# Substitutions in an antibody Fv against a NifU C-terminal domain protein

The target is a NifU C-terminal domain-containing protein of the NIF iron-sulfur cluster assembly system. Its site is a helical surface with aliphatic side chains bordered by charged and polar ones.

Target sequence: MKERVQEVLDRIRPALQADGGDVELVDIEGGVVKVRLVGACAGCPMSQLTLTNGVERVLKEQIPEVDRVEAV

Starting Fv: VH: QVQLVQSGAEVKKPGASVKVSCKASGYTSDDYYINWMRQAPGQGLEWMGWINIRSGETTYADKFQGRVTFTLDTSISTAYMELSRLRSDDTAVYYCAREEAALNFGDLRYWGQGTLVTVSS VL: DVVMTQSPLSLPVTLGQPASISCRSSQSPLDSKGNINLHWYLQKPGQSPQLLIYLDSFRASGVPDRFSGSGSGTDFTLKISRVEAEDVGVYYCMQYVQGITTFGQGTKLEIK

This is the structural model for those sequences.
């Protein structure tokens, strides 16, 4: 699961990197994928929530074992 | 379970206007786009533009610029499309569809059921 | 103005056989962020369109793995490895570039 999660994240990271941010995989506990939004993405709670929800949507669709994504 | 429910079918005369509603429910974000499309009988999909629900910002396809207006009533989670100066070739099924603003891919994930607008004299 | 060209426009297929639909764009769907904003939809008879494939190759929820998307530059392909009766309908490619959405003209898939 970790390799598949990283592969999917790598497909969507360019969207974040273009705006001076990024997303890092921190941990997977059961069906919960924990990520860190870094750089420009880290500075605003509303942007952080919106981006986390976007990341979650893609991961849940591509990896059925994912139940949710949390920002740490 | 995001759901978009559109207003019922309309019959209009040439020169009139029509206003189609699109009510959203079940959403988990307040930052998304409502896109409007139409489909004439036996024809393909044609994009008319979008409205951002959070900002009210709009973009209209060139073909419809000056004839179409998108509006919102956020208190009832409803977007509207108004098309003016109707002509017979505006007869179509009109669709709303939701695009998530996060990551800005432009994919249209949730569609309304469609609204038939018939323009006849 | 972006023009999306699908081929074929009509696609009769025998049940259980593969199908392939081509989509060519006059402008690359690759955005400044590195995303390939090329998406595929199916409109079944009497229904609203439904998302099948987004970002060229990601399947939407509930879409069987017999559907796959691929492509590069301006040339993209949707493949169905084994056509089933429920696959009947009109397939649209769509691209999103700089806030503008453009649909292909559609490919009608029918069982022969």
């Amino acid at each position: 699961m970790k390799e598949r999660v990283q592969e999917v994240l790598d497909r969507i990271r360019p969207a974040l990197q273009a705006d001076g941010g990024d997303v890092e995989l921190v941990d997977i506990e059961g069906g919960v994928v924990k990520v860190r939004l870094v750089g420009a993405c880290a500075g605003c709670p509303m942007s952080q929530l919106t981006l986390t929800n976007g990341v979650e949507r893609v991961l849940k669709e591509q990896i059925p074992e994912v139940d949710r994504v949390e920002a740490v | 379970q995001v759901q978009l429910v559109q207003s019922g079918a309309e019959v209009k005369k040439p020169g009139a206007s029509v206003k189609v509603s699109c009510k959203a429910s079940g959403y988990t974000s307040d930052d998304y786009y409502i896109n409007w499309m139409r489909q004439a009988p036996g024809q393909g999909l044609e994009w008319m533009g979008w409205i951002n629900i959070r900002s009210g910002e709009t973009t209209y396809a060139d073909k419809f610029q000056g004839r179409v207006t998108f509006t919102l009533d956020t208190s009832i989670s409803t977007a509207y499309m108004e098309l003016s100066r109707l002509r017979s070739d505006d007869t179509a099924v009109y669709y709303c569809a939701r695009e998530e603003a996060a990551l800005n891919f432009g994919d249209l994930r949730y569609w309304g059921q469609g609204t038939l607008v018939t323009v006849s004299s | 103005d972006v023009v999306m060209t699908q081929s074929p426009l009509s696609l009769p297929v025998t049940l259980g056989q593969p199908a392939s639909i081509s989509c060519r764009s006059s402008q690359s769907p690759l955005d400044s962020k590195g995303n390939i904003n090329l998406h595929w939809y199916l409109q079944k008879p009497g229904q609203s369109p439904q998302l099948l494939i987004y970002l060229d190759s990601f399947r939407a929820s509930g879409v069987p793995d017999r559907f796959s998307g691929s492509g590069s530059g301006t040339d993209f392909t949707l493949k169905i490895s084994r056509v089933e009766a429920e696959d009947v309908g009109v397939y649209y490619c769509m691209q999103y570039v700089q806030g503008i959405t453009t649909f292909g003209q559609g490919t009608k898939l029918e069982i022969k």

One stretch of the site runs from target V8 to A18, the other from T50 to Q62. Numbering is sequential along each chain and follows no antibody scheme. All structures and binding effects here are computed, and none is measured. Each trial is compared with the reference, meaning the best design so far.

## Trial 1: light-chain Y54I

Light-chain Y54, a framework residue, hydrogen-bonds to target E61 and Q62 and rests against E61. Set against the starting reference, Y54I is predicted to bind less well. The variant cannot be placed reliably on the target. Isoleucine lacks tyrosine's reach and hydroxyl, which probably matters at this polar edge.

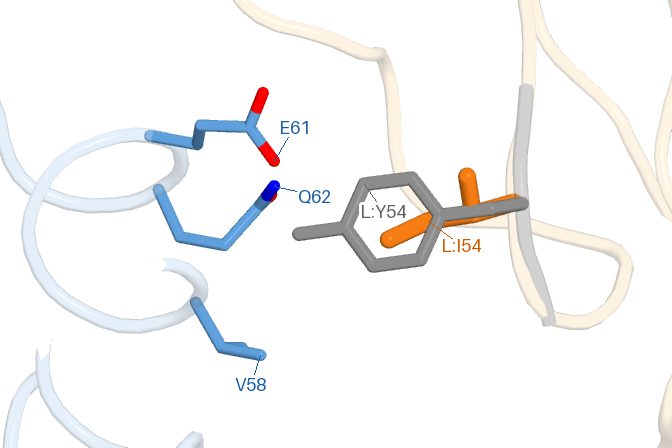
Light-chain Y54I overlaid on the earlier pose, with the old side chain gray, the new one orange, and target V58, E61 and Q62 blue. Here and below, any dashes link polar atoms that lie close in one sampled model; the text follows the consensus of the predictions, so the two can differ.

## Trial 2: light-chain R59L

In CDR-L2, light-chain R59 makes a backbone hydrogen bond to target Q62. With R59L, predicted binding stays about where it was. Leucine keeps the bond, as expected of a main-chain contact.

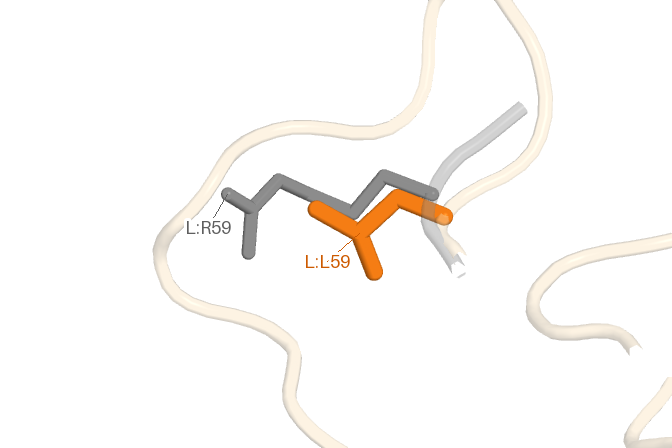
Light-chain R59L, with no target residue near enough to draw.

## Trial 3: heavy-chain R54W

Heavy-chain R54, in CDR-H2, has no lasting target contact. Once R54W is in the sequence, computed affinity is essentially unchanged. Tryptophan finds no steady partner either, and a new backbone hydrogen bond between light-chain K33 and target A15 brings no evident benefit.

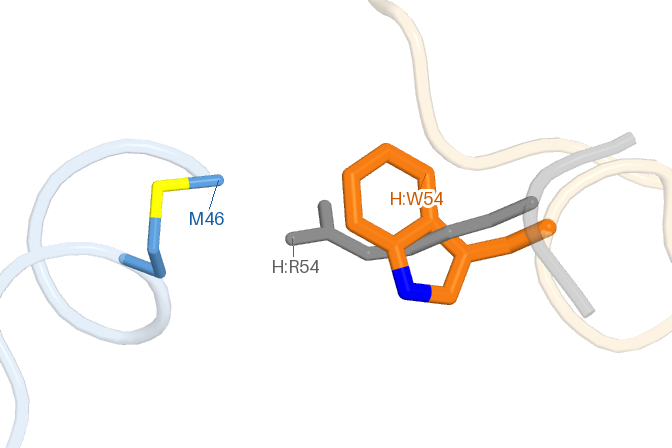
Heavy-chain R54W near target M46.

## Trial 4: light-chain N37F

Light-chain N37, in CDR-L1, makes no consistent contact with the target. Compared with the reference, N37F has superior predicted binding and is carried forward. The ring lies against target A15, probably covering nonpolar surface that asparagine leaves open. Heavy-chain A102 and L103 also gain contacts with target L51 and I12, respectively, while heavy-chain E100 loses target R57.

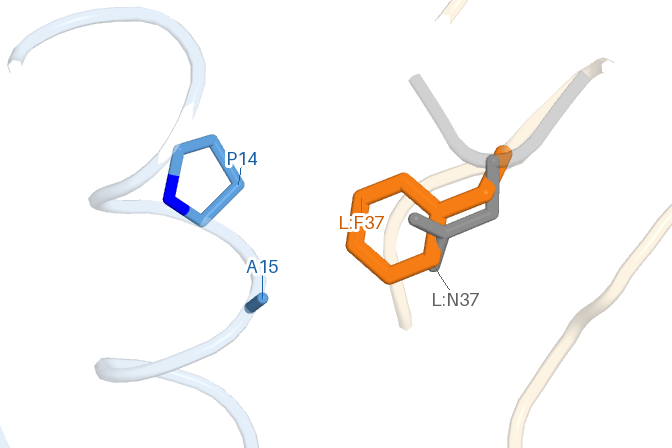
Light-chain N37F beside target P14 and A15, with the old binder overlaid on the new pose.

## Trial 5: heavy-chain R109Q

Heavy-chain R109, in CDR-H3, forms a salt bridge with target E61 but sits near the positive target R57. For R109Q, modelled binding holds about level. Glutamine only grazes both residues. Heavy-chain D107 gains a salt bridge to R57, while light-chain S61 loses its hydrogen bonds to E61 and heavy-chain A102 leaves target L51. Gains and losses may cancel.

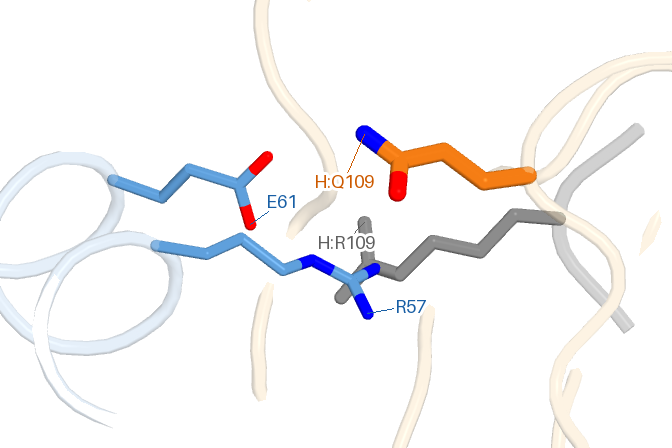
Heavy-chain R109Q with target R57 and E61.

## Trial 6: light-chain S61D

Light-chain S61, in CDR-L2, touches target E61 and hydrogen-bonds to it through backbone and side chain. With S61D in place, expected affinity is about the same. Aspartate loses the side-chain bond and brings like charges together, but the surviving backbone bond and packing apparently suffice.

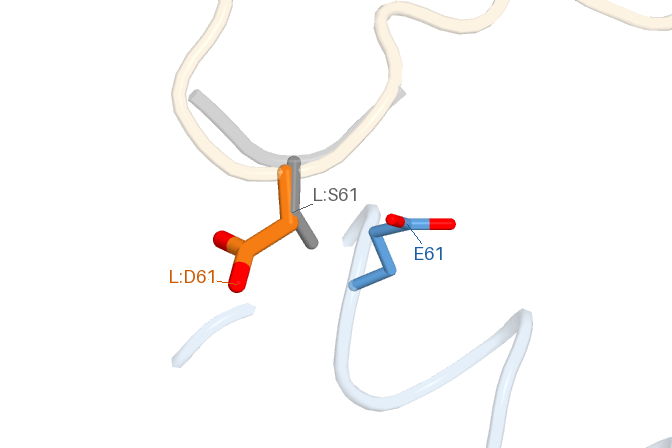
Light-chain S61D beside target E61.

## Trial 7: light-chain D56A

Light-chain D56, in CDR-L2, only brushes target R11. In predicted binding, D56A is indistinguishable from the reference. Alanine makes no steady contact, and heavy-chain A102 loses target L51. The aspartate seems to contribute little.

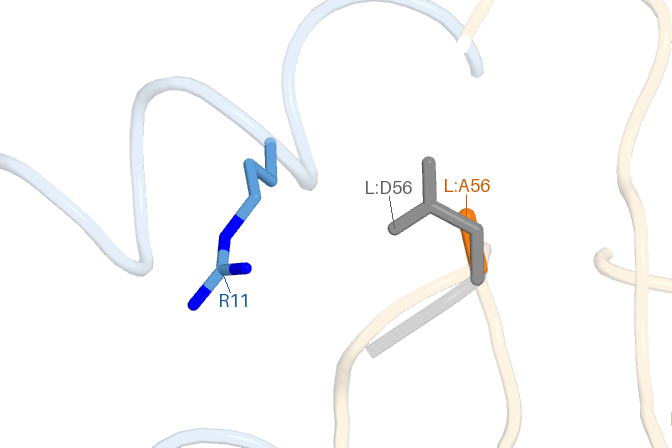
Light-chain D56A near target R11.

## Trial 8: heavy-chain L103Y

Heavy-chain L103, in CDR-H3, nestles among target I12, L16, G54 and V55. When it comes to L103Y, predicted binding gets far worse. No dependable binding pose emerges. This hydrophobic recess between the helices probably cannot accommodate a longer, rigid ring with a polar tip.

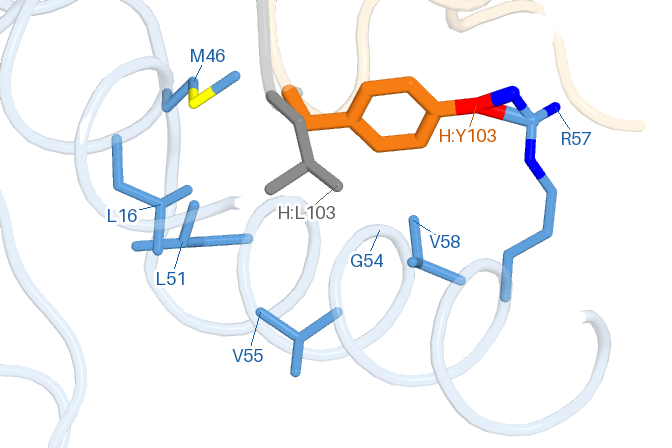
Heavy-chain L103Y among target residues including L16, G54 and V55.

## Trial 9: light-chain L55D

Light-chain L55, in CDR-L2, hydrogen-bonds to target R11 through its backbone. Once L55D is introduced, computed affinity is lower. That bond survives and heavy-chain E100 regains target R57, but heavy-chain A102 and L103 lose target L51 and V55, respectively. Leucine may support the neighboring packing in a way a charged residue cannot.

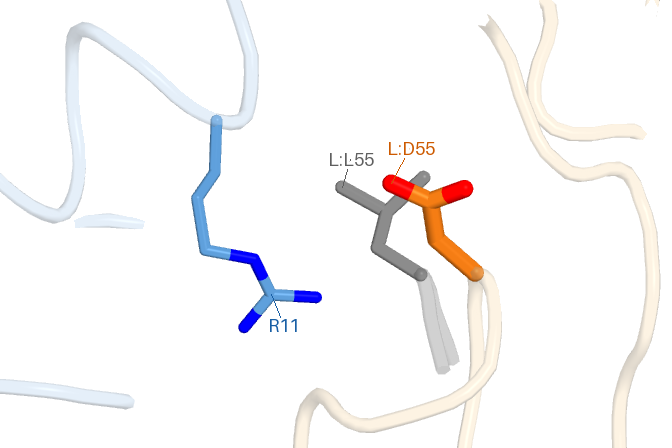
Light-chain L55D with target R11.

## Trial 10: light-chain N35D

Light-chain N35, in CDR-L1, rests on target P14. Against the reference, N35D has far inferior predicted binding. Its placement is uncertain, so new contacts cannot be assigned. One possible cost is stripping water from a charge beside nonpolar proline.

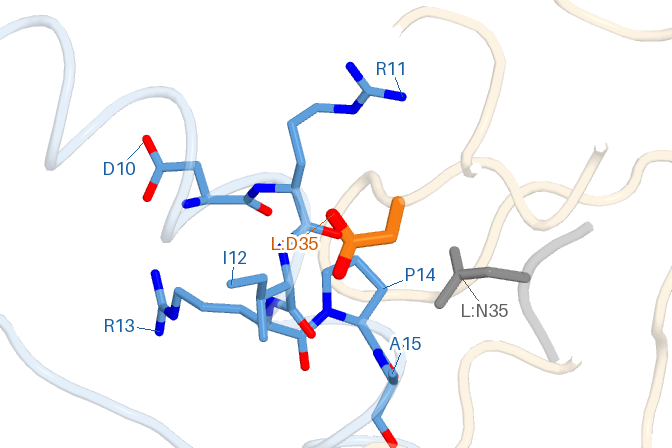
Light-chain N35D overlaid on the earlier pose, beside target D10 through A15.

## Trial 11: light-chain N35I

N35I puts a hydrophobic residue at the same light-chain contact with target P14. Modelled binding gets far worse here too, again without a trustworthy pose. Charge alone therefore cannot explain this position's sensitivity. Branched isoleucine may fit the space or the loop's shape poorly.

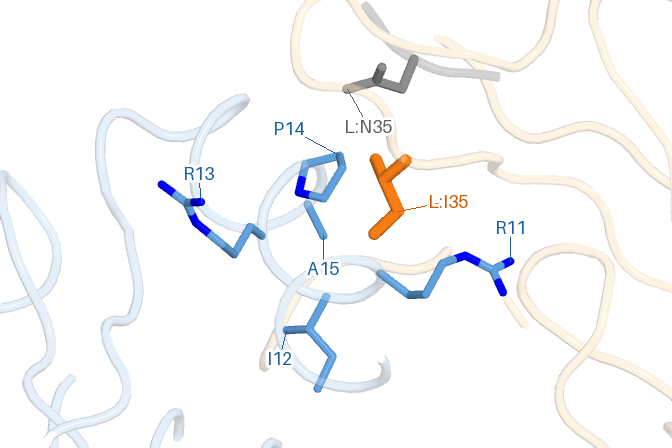
Light-chain N35I overlaid on the earlier pose, beside target R11 through A15.

## Trial 12: heavy-chain E99H

Heavy-chain E99, in CDR-H3, has no persistent target contact. With E99H in the sequence, predicted affinity is far higher, and this variant becomes the reference. Histidine makes no steady contact either, and heavy-chain D31 loses its contact with target T50, so the contacts do not explain the gain. An indirect effect on loop shape or charge is possible.

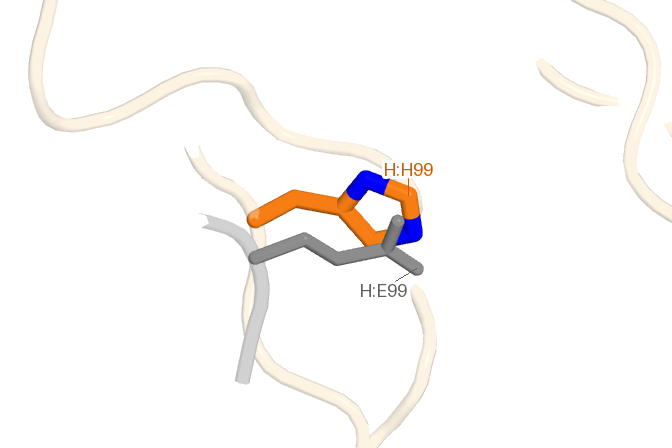
Heavy-chain E99H, with no target residue near enough to draw.

## Trial 13: light-chain F58L

Light-chain F58, in CDR-L2, lies across target V8, R11, V58 and Q62. Set beside the reference, F58L is predicted to bind about equally well. Leucine keeps only R11 and Q62, while light-chain L55 gains packing against R11. A smaller hydrophobic residue appears adequate.

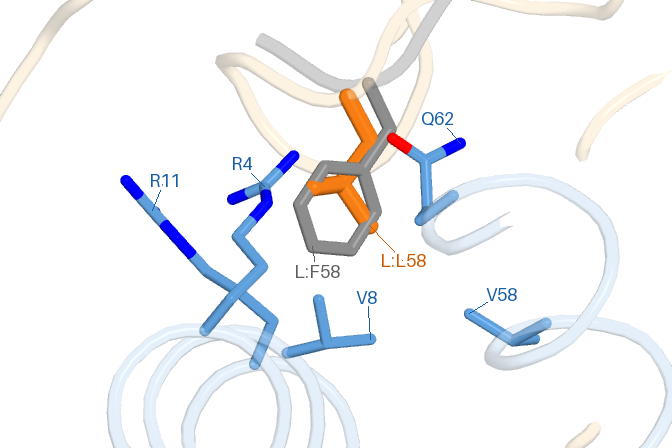
Light-chain F58L with target R4, V8, R11, V58 and Q62.

## Trial 14: heavy-chain R109G

Heavy-chain R109 still pairs with target E61, close to target R57. With R109G, computed binding gets worse. Glycine has no lasting contact, and light-chain S61 loses a hydrogen bond to E61. Since glutamine is tolerated in an earlier reference, the cause may be lost bulk or added flexibility more than the missing salt bridge.

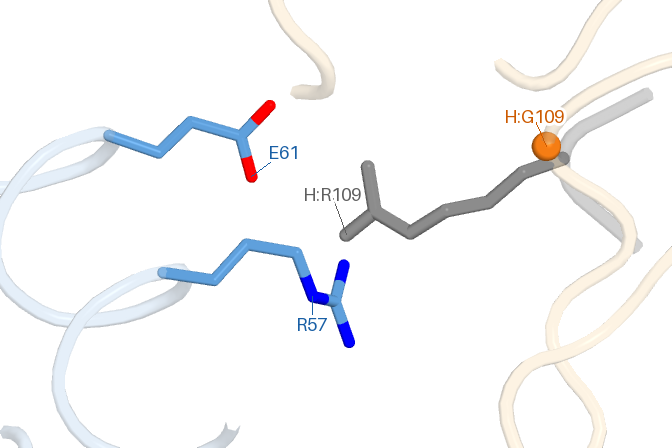
Heavy-chain R109G with target R57 and E61.

## Trial 15: light-chain N35P

N35P replaces the light-chain asparagine lying against target P14. Once it is in, expected affinity is higher, and the substitution is kept. Proline retains P14 and adds target A18. Its compact ring and restricted backbone may suit this loop as aspartate and isoleucine do not, although those variants lack heavy-chain E99H.

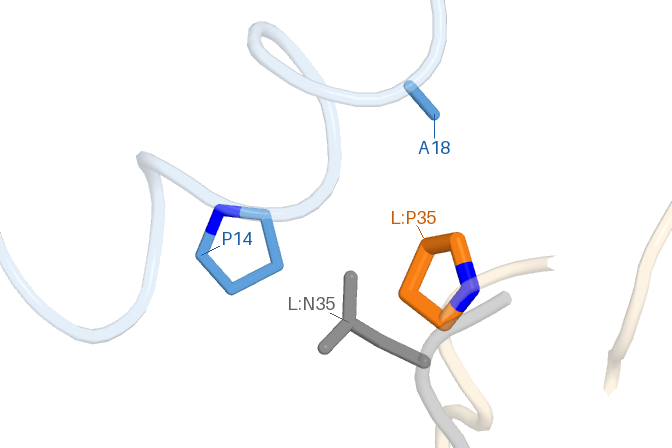
Light-chain N35P with target P14 and A18.

## Trial 16: heavy-chain F105M

Heavy-chain F105, in CDR-H3, presses against target I12 and A15. F105M roughly matches the reference in predicted binding. Methionine only skims target I12, A15, R57 and V58, and heavy-chain A102 loses target L51. Looser nonpolar contact seems acceptable here.

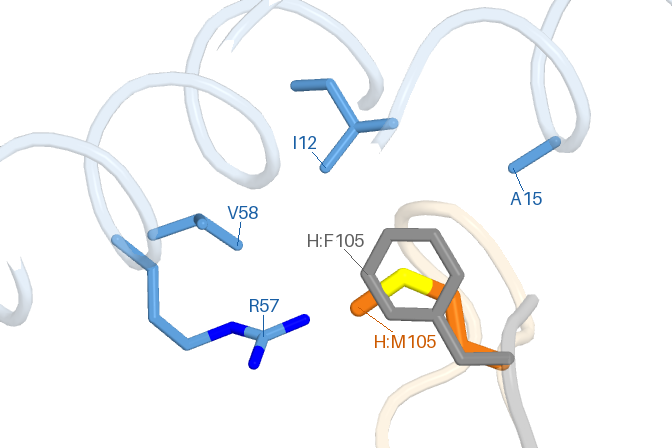
Heavy-chain F105M with target I12, A15, R57 and V58.

## Trial 17: heavy-chain D107W

Heavy-chain D107, in CDR-H3, has only glancing contact with target R57. For D107W, predicted binding gets far worse. The Fv adopts a different pose, with tryptophan against target A15 and hydrogen-bonded to target D19. Its bulk probably disrupts the original arrangement.

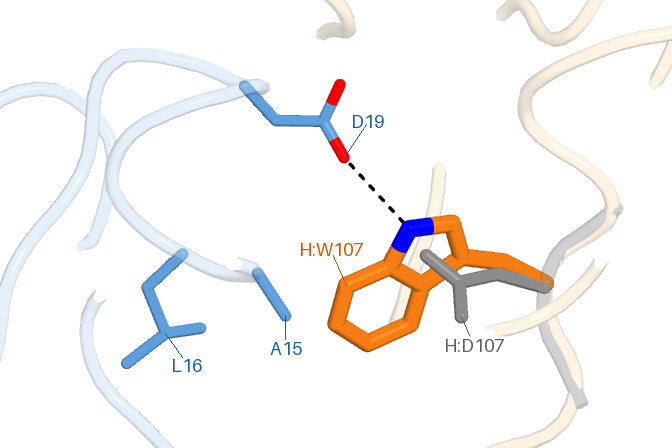
Heavy-chain D107W with target A15, L16 and D19, the old binder overlaid on the new pose.

## The best design and what the target wants

The best design combines light-chain N35P and N37F with heavy-chain E99H. It is predicted to bind far better than the start, with a confidently modelled interface.

Final Fv: VH: QVQLVQSGAEVKKPGASVKVSCKASGYTSDDYYINWMRQAPGQGLEWMGWINIRSGETTYADKFQGRVTFTLDTSISTAYMELSRLRSDDTAVYYCARHEAALNFGDLRYWGQGTLVTVSS VL: DVVMTQSPLSLPVTLGQPASISCRSSQSPLDSKGPIFLHWYLQKPGQSPQLLIYLDSFRASGVPDRFSGSGSGTDFTLKISRVEAEDVGVYYCMQYVQGITTFGQGTKLEIK

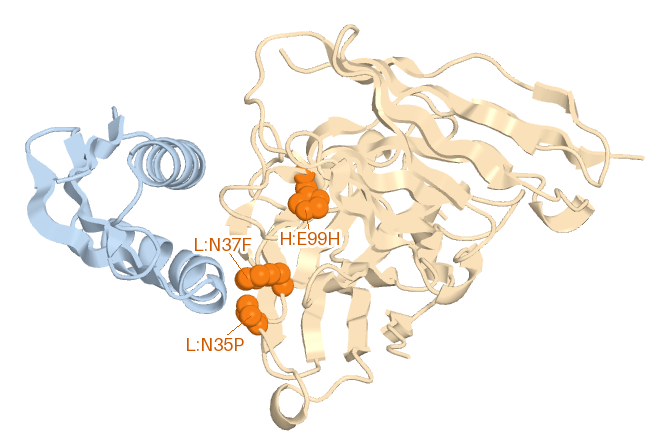
The final complex, with the target pale blue, the binder pale orange, and side chains differing from the start as orange spheres.

The predictions favor a closely fitted nonpolar center. Leucine suits heavy-chain 103, against target I12, L16, G54 and V55, flanked by heavy-chain A102 and phenylalanine or methionine at heavy-chain 105. Light-chain P35 and an aromatic ring at light-chain 37 cover target P14, A15 and A18.

At the polar edge, they favor light-chain Y54 bonding to target E61 and Q62, with CDR-L2 backbone bonds to target R11, E61 and Q62. Light-chain 56, 58, 59 and 61 tolerate the substitutions tried. Heavy-chain 109 accepts arginine or glutamine, and heavy-chain 99 prefers histidine to glutamate despite making no steady contact.

The predictions argue against large aromatics at heavy-chain 103 and 107, glycine at heavy-chain 109, isoleucine at light-chain 35 or 54, and aspartate at light-chain 35 or 55.